# Helix Substitutions in a Minibinder Against an AAA Domain

The target is the NadR/Ttd14 AAA domain-containing protein from *Solidesulfovibrio*.

Target sequence: MTADELQEAIWRVDGIRVVIFTDAVTPLPFNEAWSDAFPGDRTVAEYRQARLRQLTDAGIGYAILDGTFEAPSNRIVLQALRASYKQNGAFG

Starting binder sequence: SILDEIIEEVEKKIKEGKISTVKELRSFLLNAVKKLDSPKDKQKLAKFYVEVKERPEIKRKNR

Here is the predicted structure of the unmutated complex.
Amino acid sequence: MTADELQEAIWRVDGIRVVIFTDAVTPLPFNEAWSDAFPGDRTVAEYRQARLRQLTDAGIGYAILDGTFEAPSNRIVLQALRASYKQNGAFG
Amino acid sequence: SILDEIIEEVEKKIKEGKISTVKELRSFLLNAVKKLDSPKDKQKLAKFYVEVKERPEIKRKNR
Repeated sequence: MTADELQEAIWRVDGIRVVIFTDAVTPLPFNEAWSDAFPGDRTVAEYRQARLRQLTDAGIGYAILDGTFEAPSNRIVLQALRASYKQNGAFG
Repeated sequence: SILDEIIEEVEKKIKEGKISTVKELRSFLLNAVKKLDSPKDKQKLAKFYVEVKERPEIKRKNR
């Protein structure tokens, strides 16, 4: 799985725009765990820990972008982040 | 492709000084991304933005 494929998979399952900073093929196993979108009442911080920690553990840099190409606060809930894509029309 | 045209236009505007701040870059790209049909192309544009906003010719806001 390439970084591009993983970014698209994250968008398809979670509805979150994540940019991954590696050129390498990354065999990330969390496609196997991603059957449902991460709950919208959980924070960005919780999402990073629950589903993006594998990138950090592998030393792979990433950024989350909201619908205005800004980094979201770790304190907002995913429902608000997801809404930003529809409100701005950028990704949604 | 539409993506390639957007990238070329951004590069031209940066070279001309018409895009010189992160705010201007973001404003242009928010409008441009609406022209893209595919999630892949939208993601490629997001990657381009992350890279370009760090260029020396692109200024942060009032900092």

The structures and the outcomes described here were all computed; none was measured at the bench.

## V33M and K34S

The first mutant carried two neighboring substitutions in the binder's second helix. V33M exchanged a compact, branched hydrophobic side chain for a longer, flexible one. K34S exchanged a long, positively charged side chain for a small polar one. The starting design, which served as the parent, had not been placed on the target with confidence, so the old contacts of V33 and K34 were unknown.

V33M with K34S on the target: a probable impairment, of plain size. The parent was kept. The mutant had no reliable placement either, so contacts could not explain the result, and the two substitutions could not be told apart.

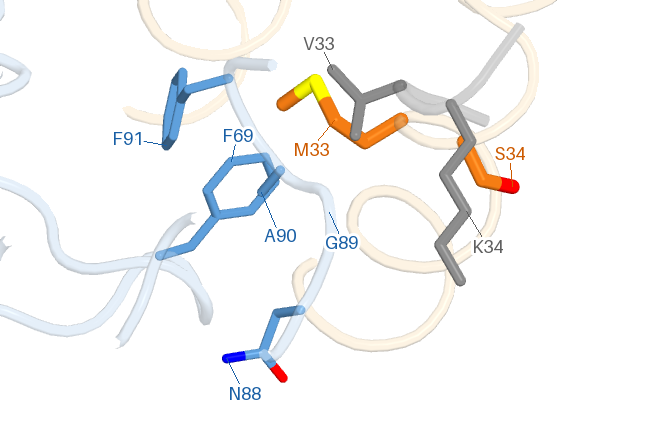
V33M and K34S in the binder, with the old side chains in gray, the new ones in orange, and target residues F69, N88, G89, A90 and F91 in blue. Only one of the repeated predictions is pictured each time, with dashes for its possible hydrogen bonds; the discussion ignores those that don't recur across predictions.

## L30T

L30T, also in the second helix, replaced a large hydrophobic side chain with a smaller one that carries a hydroxyl group. Since the parent was still the starting design, the contacts of L30 were not reliably known.

The L30T mutant was set against the parent, and its predicted binding to the target was plainly superior. L30T was carried forward. In the new model, T30 of the binder lay against T68 of the target. A likely reason is that a modest side chain with some polarity suited the neighborhood of another threonine better than a bulky, purely hydrophobic one.

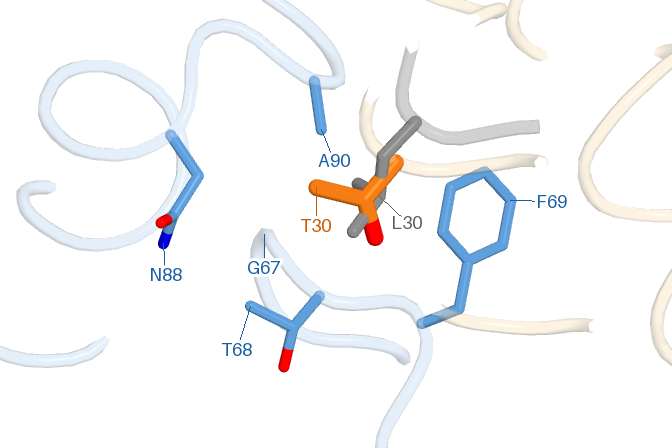
L30T in the binder, with target residues G67, T68, F69, N88 and A90.

## L45P

L45 sat in the binder's third helix, where its side chain made only marginal contact with F69 of the target. L45P put a rigid proline in its place.

Against the parent, L45P was predicted to leave a far poorer binder, and it was dropped. P45 had no dependable placement on the target. Proline is well known to disrupt helices, so the probable harm was to the helix itself rather than to the one weak contact with F69.

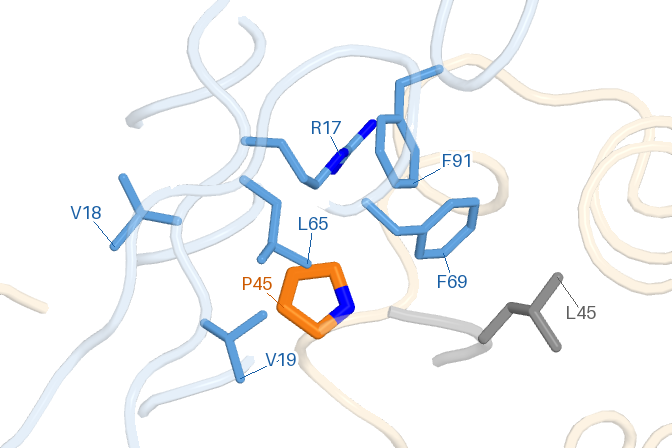
L45P, laid onto the earlier design's pose, with target residues R17, V18, V19, L65, F69 and F91.

## K40R and Q43E

Two positions on the third helix changed together. K40 of the binder rested against E8 of the target, its opposite in charge. Q43 touched Q7 and R17, hydrogen-bonded to R17, and made a further hydrogen bond to the backbone of V18. K40R kept the positive charge in a different shape, while Q43E replaced a neutral amide with a negatively charged carboxylate.

By prediction, the double mutant should bind the target far less avidly than the parent, which therefore stayed in place. Neither R40 nor E43 could be placed with confidence. Glutamate lacks the amide group of glutamine, which may have cost the mutant some of the earlier hydrogen bonding, but the paired design leaves the share of each substitution open.

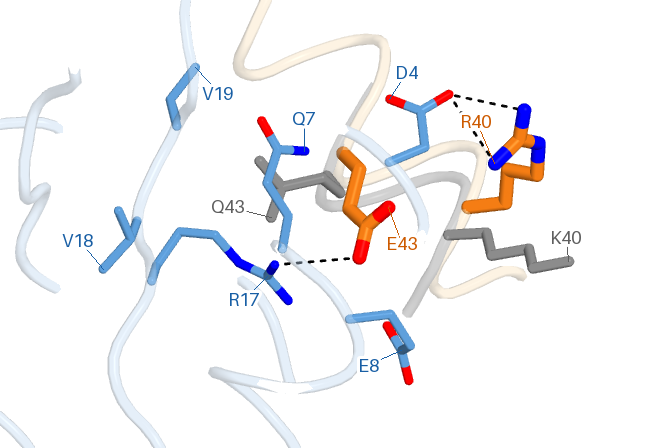
K40R and Q43E in the binder, with target residues D4, Q7, E8, R17, V18 and V19.

## K42H and K47R

This mutant changed two lysines on the third helix. K42 lay against F91 of the target. K47 rested on V19 and formed a salt bridge with D23. K42H brought in an aromatic ring that can also hydrogen-bond, and K47R kept the positive charge on a broader, flatter group.

K42H with K47R on the target: a probable improvement, and a large one. Both substitutions were carried forward. H42 still lay against F91 and now also hydrogen-bonded to its backbone. R47 kept its contact with V19 and formed hydrogen bonds to Q7 and to the backbone of I20, while the salt bridge with D23 was no longer seen. The added hydrogen bonds probably helped, though the model does not show which substitution mattered more.

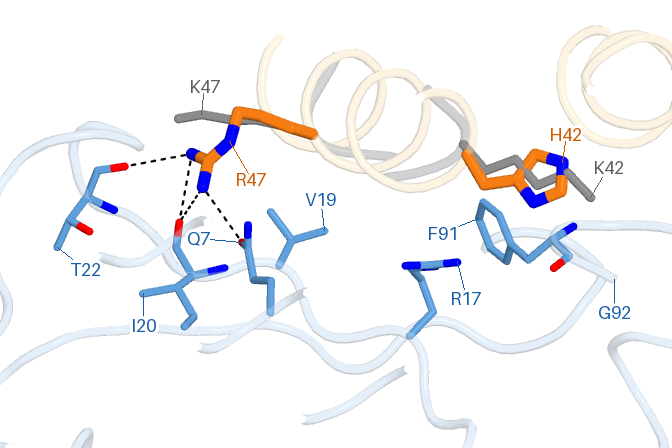
K42H and K47R in the binder, with target residues Q7, R17, V19, I20, T22, F91 and G92.

## K40E and R47W

K40 of the binder now made only slight contact with E8 of the target. R47 held the contacts just described, with Q7, V19 and the backbone of I20. K40E reversed a charge, and R47W exchanged a charged side chain for a large aromatic one.

The K40E and R47W mutant was set against the parent, and its predicted binding was found to be far inferior. The parent was retained. W47 kept a hydrogen bond to Q7 and spread over V19, I20 and F21, but the bond to the backbone of I20 was gone. E40 remained at the edge of E8. Two negative charges near each other would be expected to repel, and this may have added to the lost hydrogen bond; the pair cannot be separated.

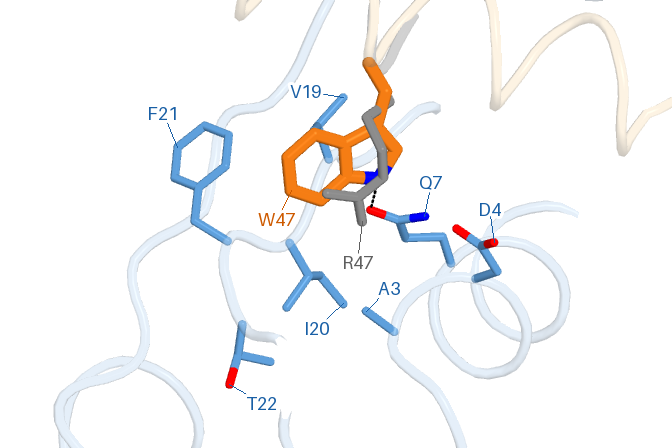
R47W in the binder, with target residues A3, D4, Q7, V19, I20, F21 and T22.

## R26M and L29F

Both positions lay on the second helix. R26 of the binder touched F69 and E70 of the target, and L29 also rested on F69. R26M removed a positive charge, and L29F added an aromatic ring.

Against the parent, this pair was predicted to leave a far poorer binder, and it was not adopted. The binder settled in a different pose, with M26 against I20 and F21, and F29 against F21. Neither residue kept its contact with F69. Losing the positive charge beside E70 may have weakened the original arrangement, although the larger residue at position 29 could equally have contributed.

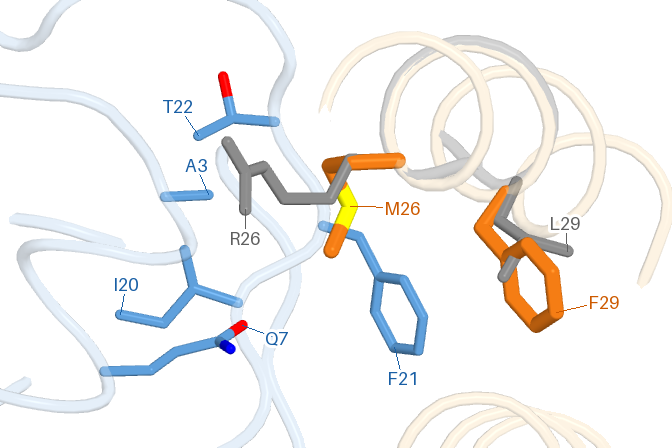
R26M and L29F, with the old binder laid onto the new pose and target residues A3, Q7, I20, F21 and T22.

## A46Y

A46, on the third helix, was a small residue set between R17 and F91 of the target. A46Y put a large aromatic side chain at that spot.

The A46Y mutant, as modeled, should bind the target far less avidly than the parent, which was kept. Y46 had no trustworthy placement. The simplest inference is one of size: a position filled by alanine probably had little room for a tyrosine.

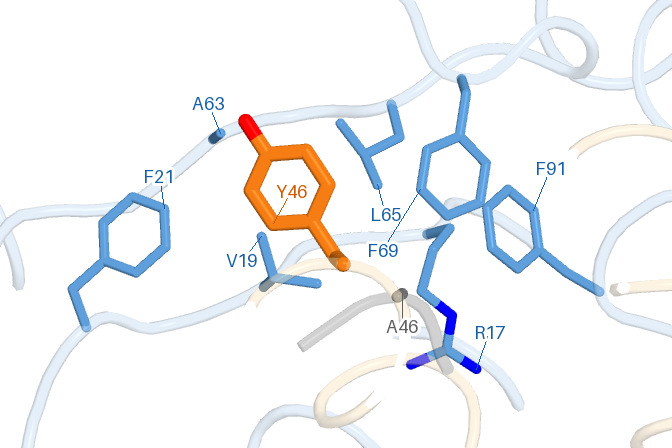
A46Y in the binder, with target residues R17, V19, F21, A63, L65, F69 and F91.

## A46I

The same alanine, still in contact with R17 and F91 of the target, was next replaced by isoleucine, which is hydrophobic and branched but smaller than tyrosine.

A46I on the target: a probable impairment, again a large one. The parent stood. I46 actually touched more of the target than A46 had, reaching R17, V19, L65, F69 and F91, and H42 gained a contact with A90. R47, however, lost its contact with V19. The extra bulk probably displaced neighboring side chains, so more contact at one position did not mean a better interface.

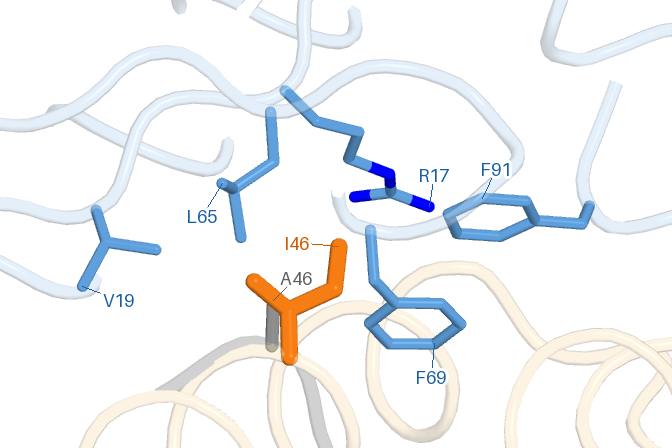
A46I in the binder, with target residues R17, V19, L65, F69 and F91.

## V33L and Y49W

V33, on the second helix, lay against F69, A90 and F91 of the target. Y49, on the third, rested on L65 and F69 and hydrogen-bonded to the backbone of F69. V33L lengthened a hydrophobic side chain, and Y49W exchanged one aromatic residue for a larger one.

The V33L and Y49W mutant was set against the parent, and its predicted binding was plainly inferior. Neither substitution was kept. L33 and W49 touched the same target residues as their predecessors, W49 kept the hydrogen bond, and R26 even gained a salt bridge with E70. The contacts therefore do not explain the result.

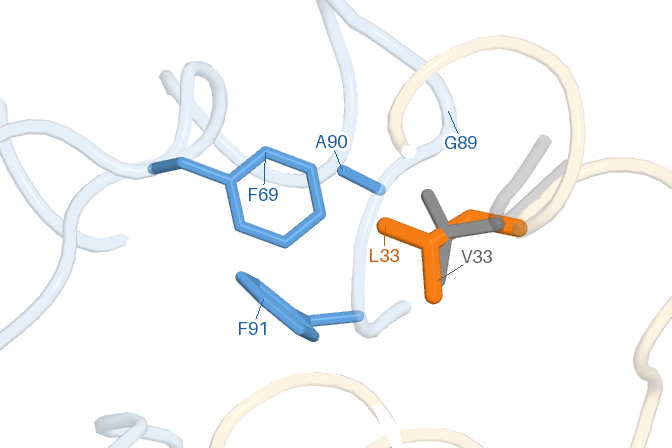
V33L in the binder, with target residues F69, G89, A90 and F91.

## V33S and Q43N

V33 again began in contact with F69, A90 and F91. Q43 touched Q7 and R17, with hydrogen bonds to R17 and to the backbone of V18. V33S replaced a hydrophobic side chain with a small polar one, and Q43N shortened the side chain while keeping its amide.

Against the parent, V33S with Q43N was predicted to leave a far poorer binder, so the parent remained. S33 touched only F69. N43 hydrogen-bonded to Q7 and lay against Q7 and E8, but no longer engaged R17 or V18. R47 gained a salt bridge with D4 and lost its contact with V19. Less hydrophobic contact at position 33 and a shorter reach at position 43 are both plausible causes, and they were not tested apart.

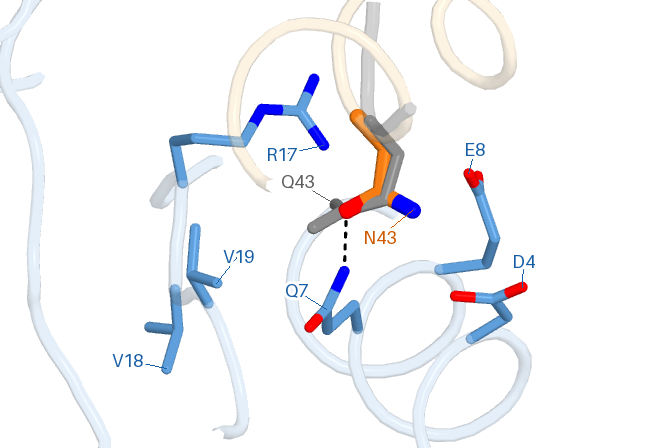
Q43N in the binder, with target residues D4, Q7, E8, R17, V18 and V19.

## T30S

In the parent, T30 of the binder lay against T68 of the target and hydrogen-bonded to its backbone. T30S kept the hydroxyl group and removed one methyl group.

The T30S mutant, by prediction, should bind the target far less avidly than the parent, and T30 was retained. S30 kept the hydrogen bond to the backbone of T68 but lost the contact with the rest of that residue. The missing methyl group is the likely reason, though so large an effect from so small a change deserves caution.

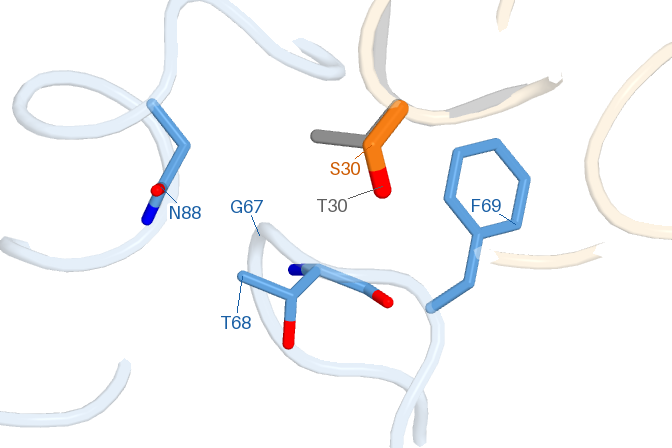
T30S in the binder, with target residues G67, T68, F69 and N88.

## L29D

L29 of the binder rested on F69 of the target, one hydrophobic side chain against another. L29D put a short, negatively charged side chain there.

L29D on the target: a probable impairment, and a large one. The parent was unchanged. D29 could not be placed reliably. A charged group is poorly suited to an aromatic surface such as F69, which probably accounts for the loss.

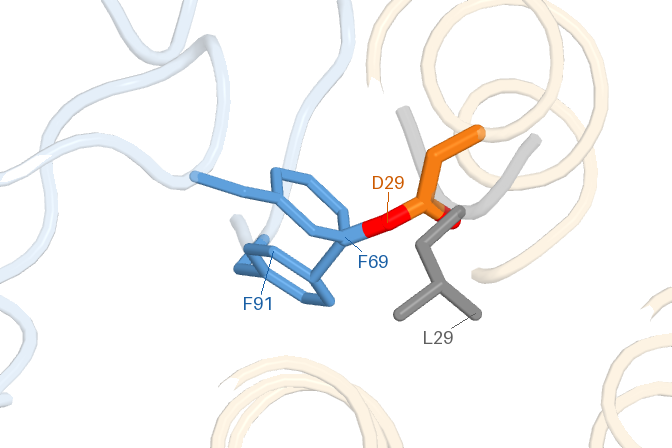
L29D in the binder, with target residues F69 and F91.

## L29E and A46L

Here L29, in contact with F69 of the target, became glutamate, and A46, in contact with R17 and F91, became leucine. The first substitution introduced a negative charge and the second added bulk.

The L29E and A46L mutant was set against the parent, and its predicted binding was far inferior. Neither change was carried forward, and neither new residue had a confident placement. Charge at position 29 and size at position 46 are both reasonable suspects, in line with the single substitutions at those positions, but this mutant cannot divide the blame.

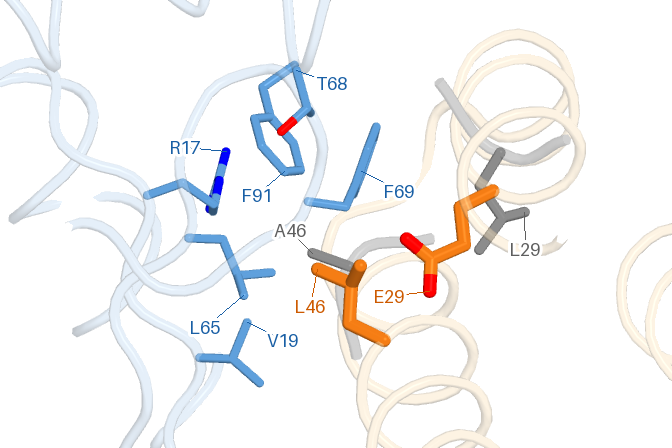
L29E and A46L in the binder, with target residues R17, V19, L65, T68, F69 and F91.

## K35Y and H42K

K35, on the second helix, had no lasting contact with the target. H42, on the third, lay against F91 and hydrogen-bonded to its backbone. K35Y introduced an aromatic residue, and H42K restored the lysine of the starting design.

Against the parent, K35Y with H42K was predicted to leave a far poorer binder, and H42 and K35 both stayed. Y35 still found no steady partner on the target. K42 touched F91 without the hydrogen bond, A46 lost its contact with R17, and R47 gained a salt bridge with D23. The lost hydrogen bond is one likely factor, but a contribution from K35Y cannot be excluded.

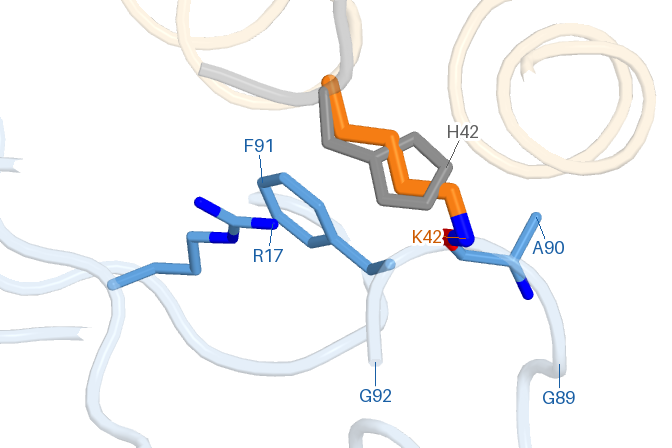
H42K in the binder, with target residues R17, G89, A90, F91 and G92.

## K34N

K34, on the second helix, lay along G89 of the target. K34N replaced its long, charged side chain with a shorter, neutral one.

The K34N mutant, according to the model, should bind the target far less avidly than the parent, which kept its lysine. N34 only grazed G89 and A90, and A46 lost its contact with F91. The shorter side chain probably could not cover G89 as lysine had.

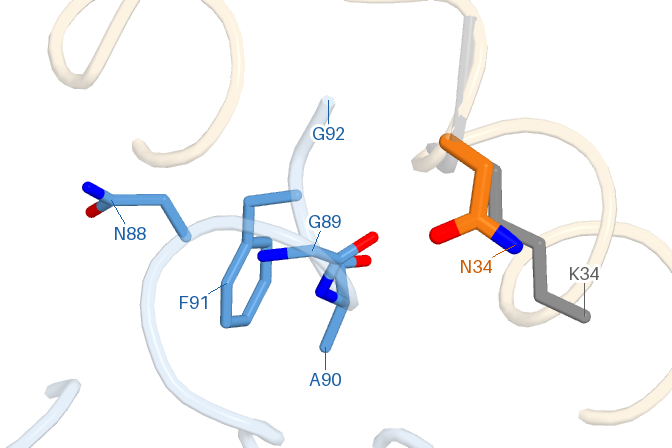
K34N in the binder, with target residues N88, G89, A90, F91 and G92.

## R26L

R26 of the binder touched F69 and E70 of the target. R26L replaced it with an uncharged, hydrophobic residue, leaving the rest of the parent as it was.

R26L on the target: a probable impairment, once more a large one. The parent was kept. The binder moved to a different pose, in which L26 had only faint contact with A3, D4, I20, F21 and T22. The loss of a positive charge near E70 is the plainest explanation for the failure to hold the original pose.

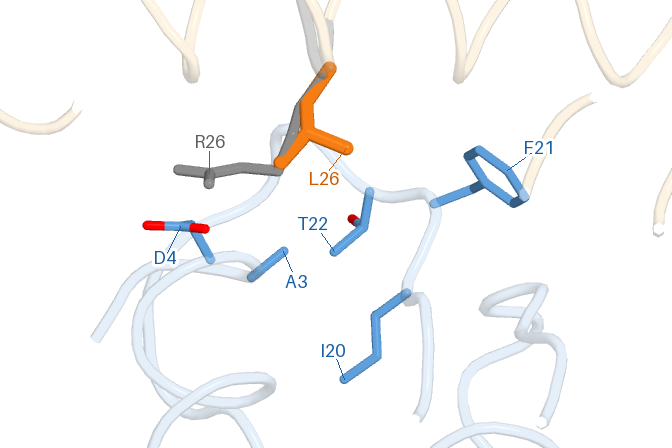
R26L, with the old binder laid onto the new pose and target residues A3, D4, I20, F21 and T22.

## The Best Design

The best design overall was the parent that carried L30T, K42H and K47R. It was predicted to be far better than the starting design, and its modeled placement on the target was a confident one.

Final binder sequence: SILDEIIEEVEKKIKEGKISTVKELRSFLTNAVKKLDSPKDHQKLARFYVEVKERPEIKRKNR

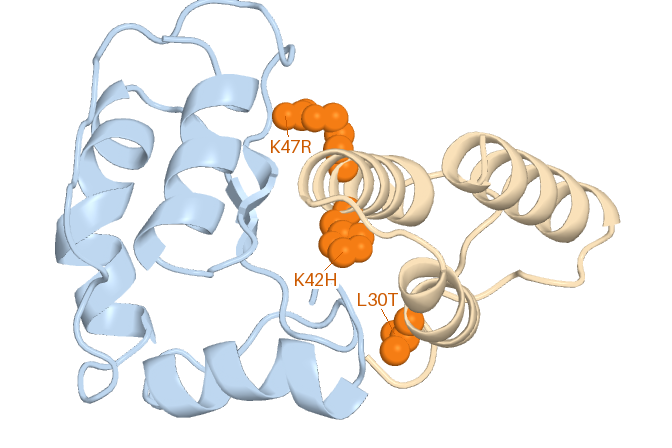
The whole final complex, with the target in pale blue, the binder in pale orange, and the side chains of T30, H42 and R47 as orange spheres.

## What This Target Wants from a Binder

The predictions favor two adjacent binder helices gathered around F69 and F91 of the target, with polar contacts at the edges. On the second helix, position 29 should be hydrophobic to meet F69; aspartate alone was costly there, and glutamate and phenylalanine also fared badly, though in company with other changes. Position 26 favors arginine, beside F69 and E70. Leucine alone, and methionine in a pair, went with a shifted pose.

Position 30 favors threonine, which outdid both the larger leucine and the smaller serine. Position 34 favors a long lysine over G89. Valine at position 33 is the best supported choice against F69, A90 and F91, but its alternatives were always tested alongside a second substitution.

On the third helix, position 46 should stay small. Tyrosine and isoleucine each did harm alone, and the isoleucine model shows that added contacts can accompany a worse prediction. Position 45 should avoid proline. Histidine at 42 and arginine at 47 are favored as a pair for their hydrogen bonds around F91, Q7 and I20, with their separate worth unresolved. Glutamine at 43 appears well matched to R17 and V18, and tyrosine at 49 to L65 and F69, again with doubt, because their replacements were never tested alone.

P39, against W11, and V50, against V19 and F21, complete the modeled interface but were not varied. For this target, the predictions favor keeping hydrophobic residues on the aromatic surface, placing hydrogen-bonding side chains where they can reach the backbone, and avoiding bulk where the fit is already close.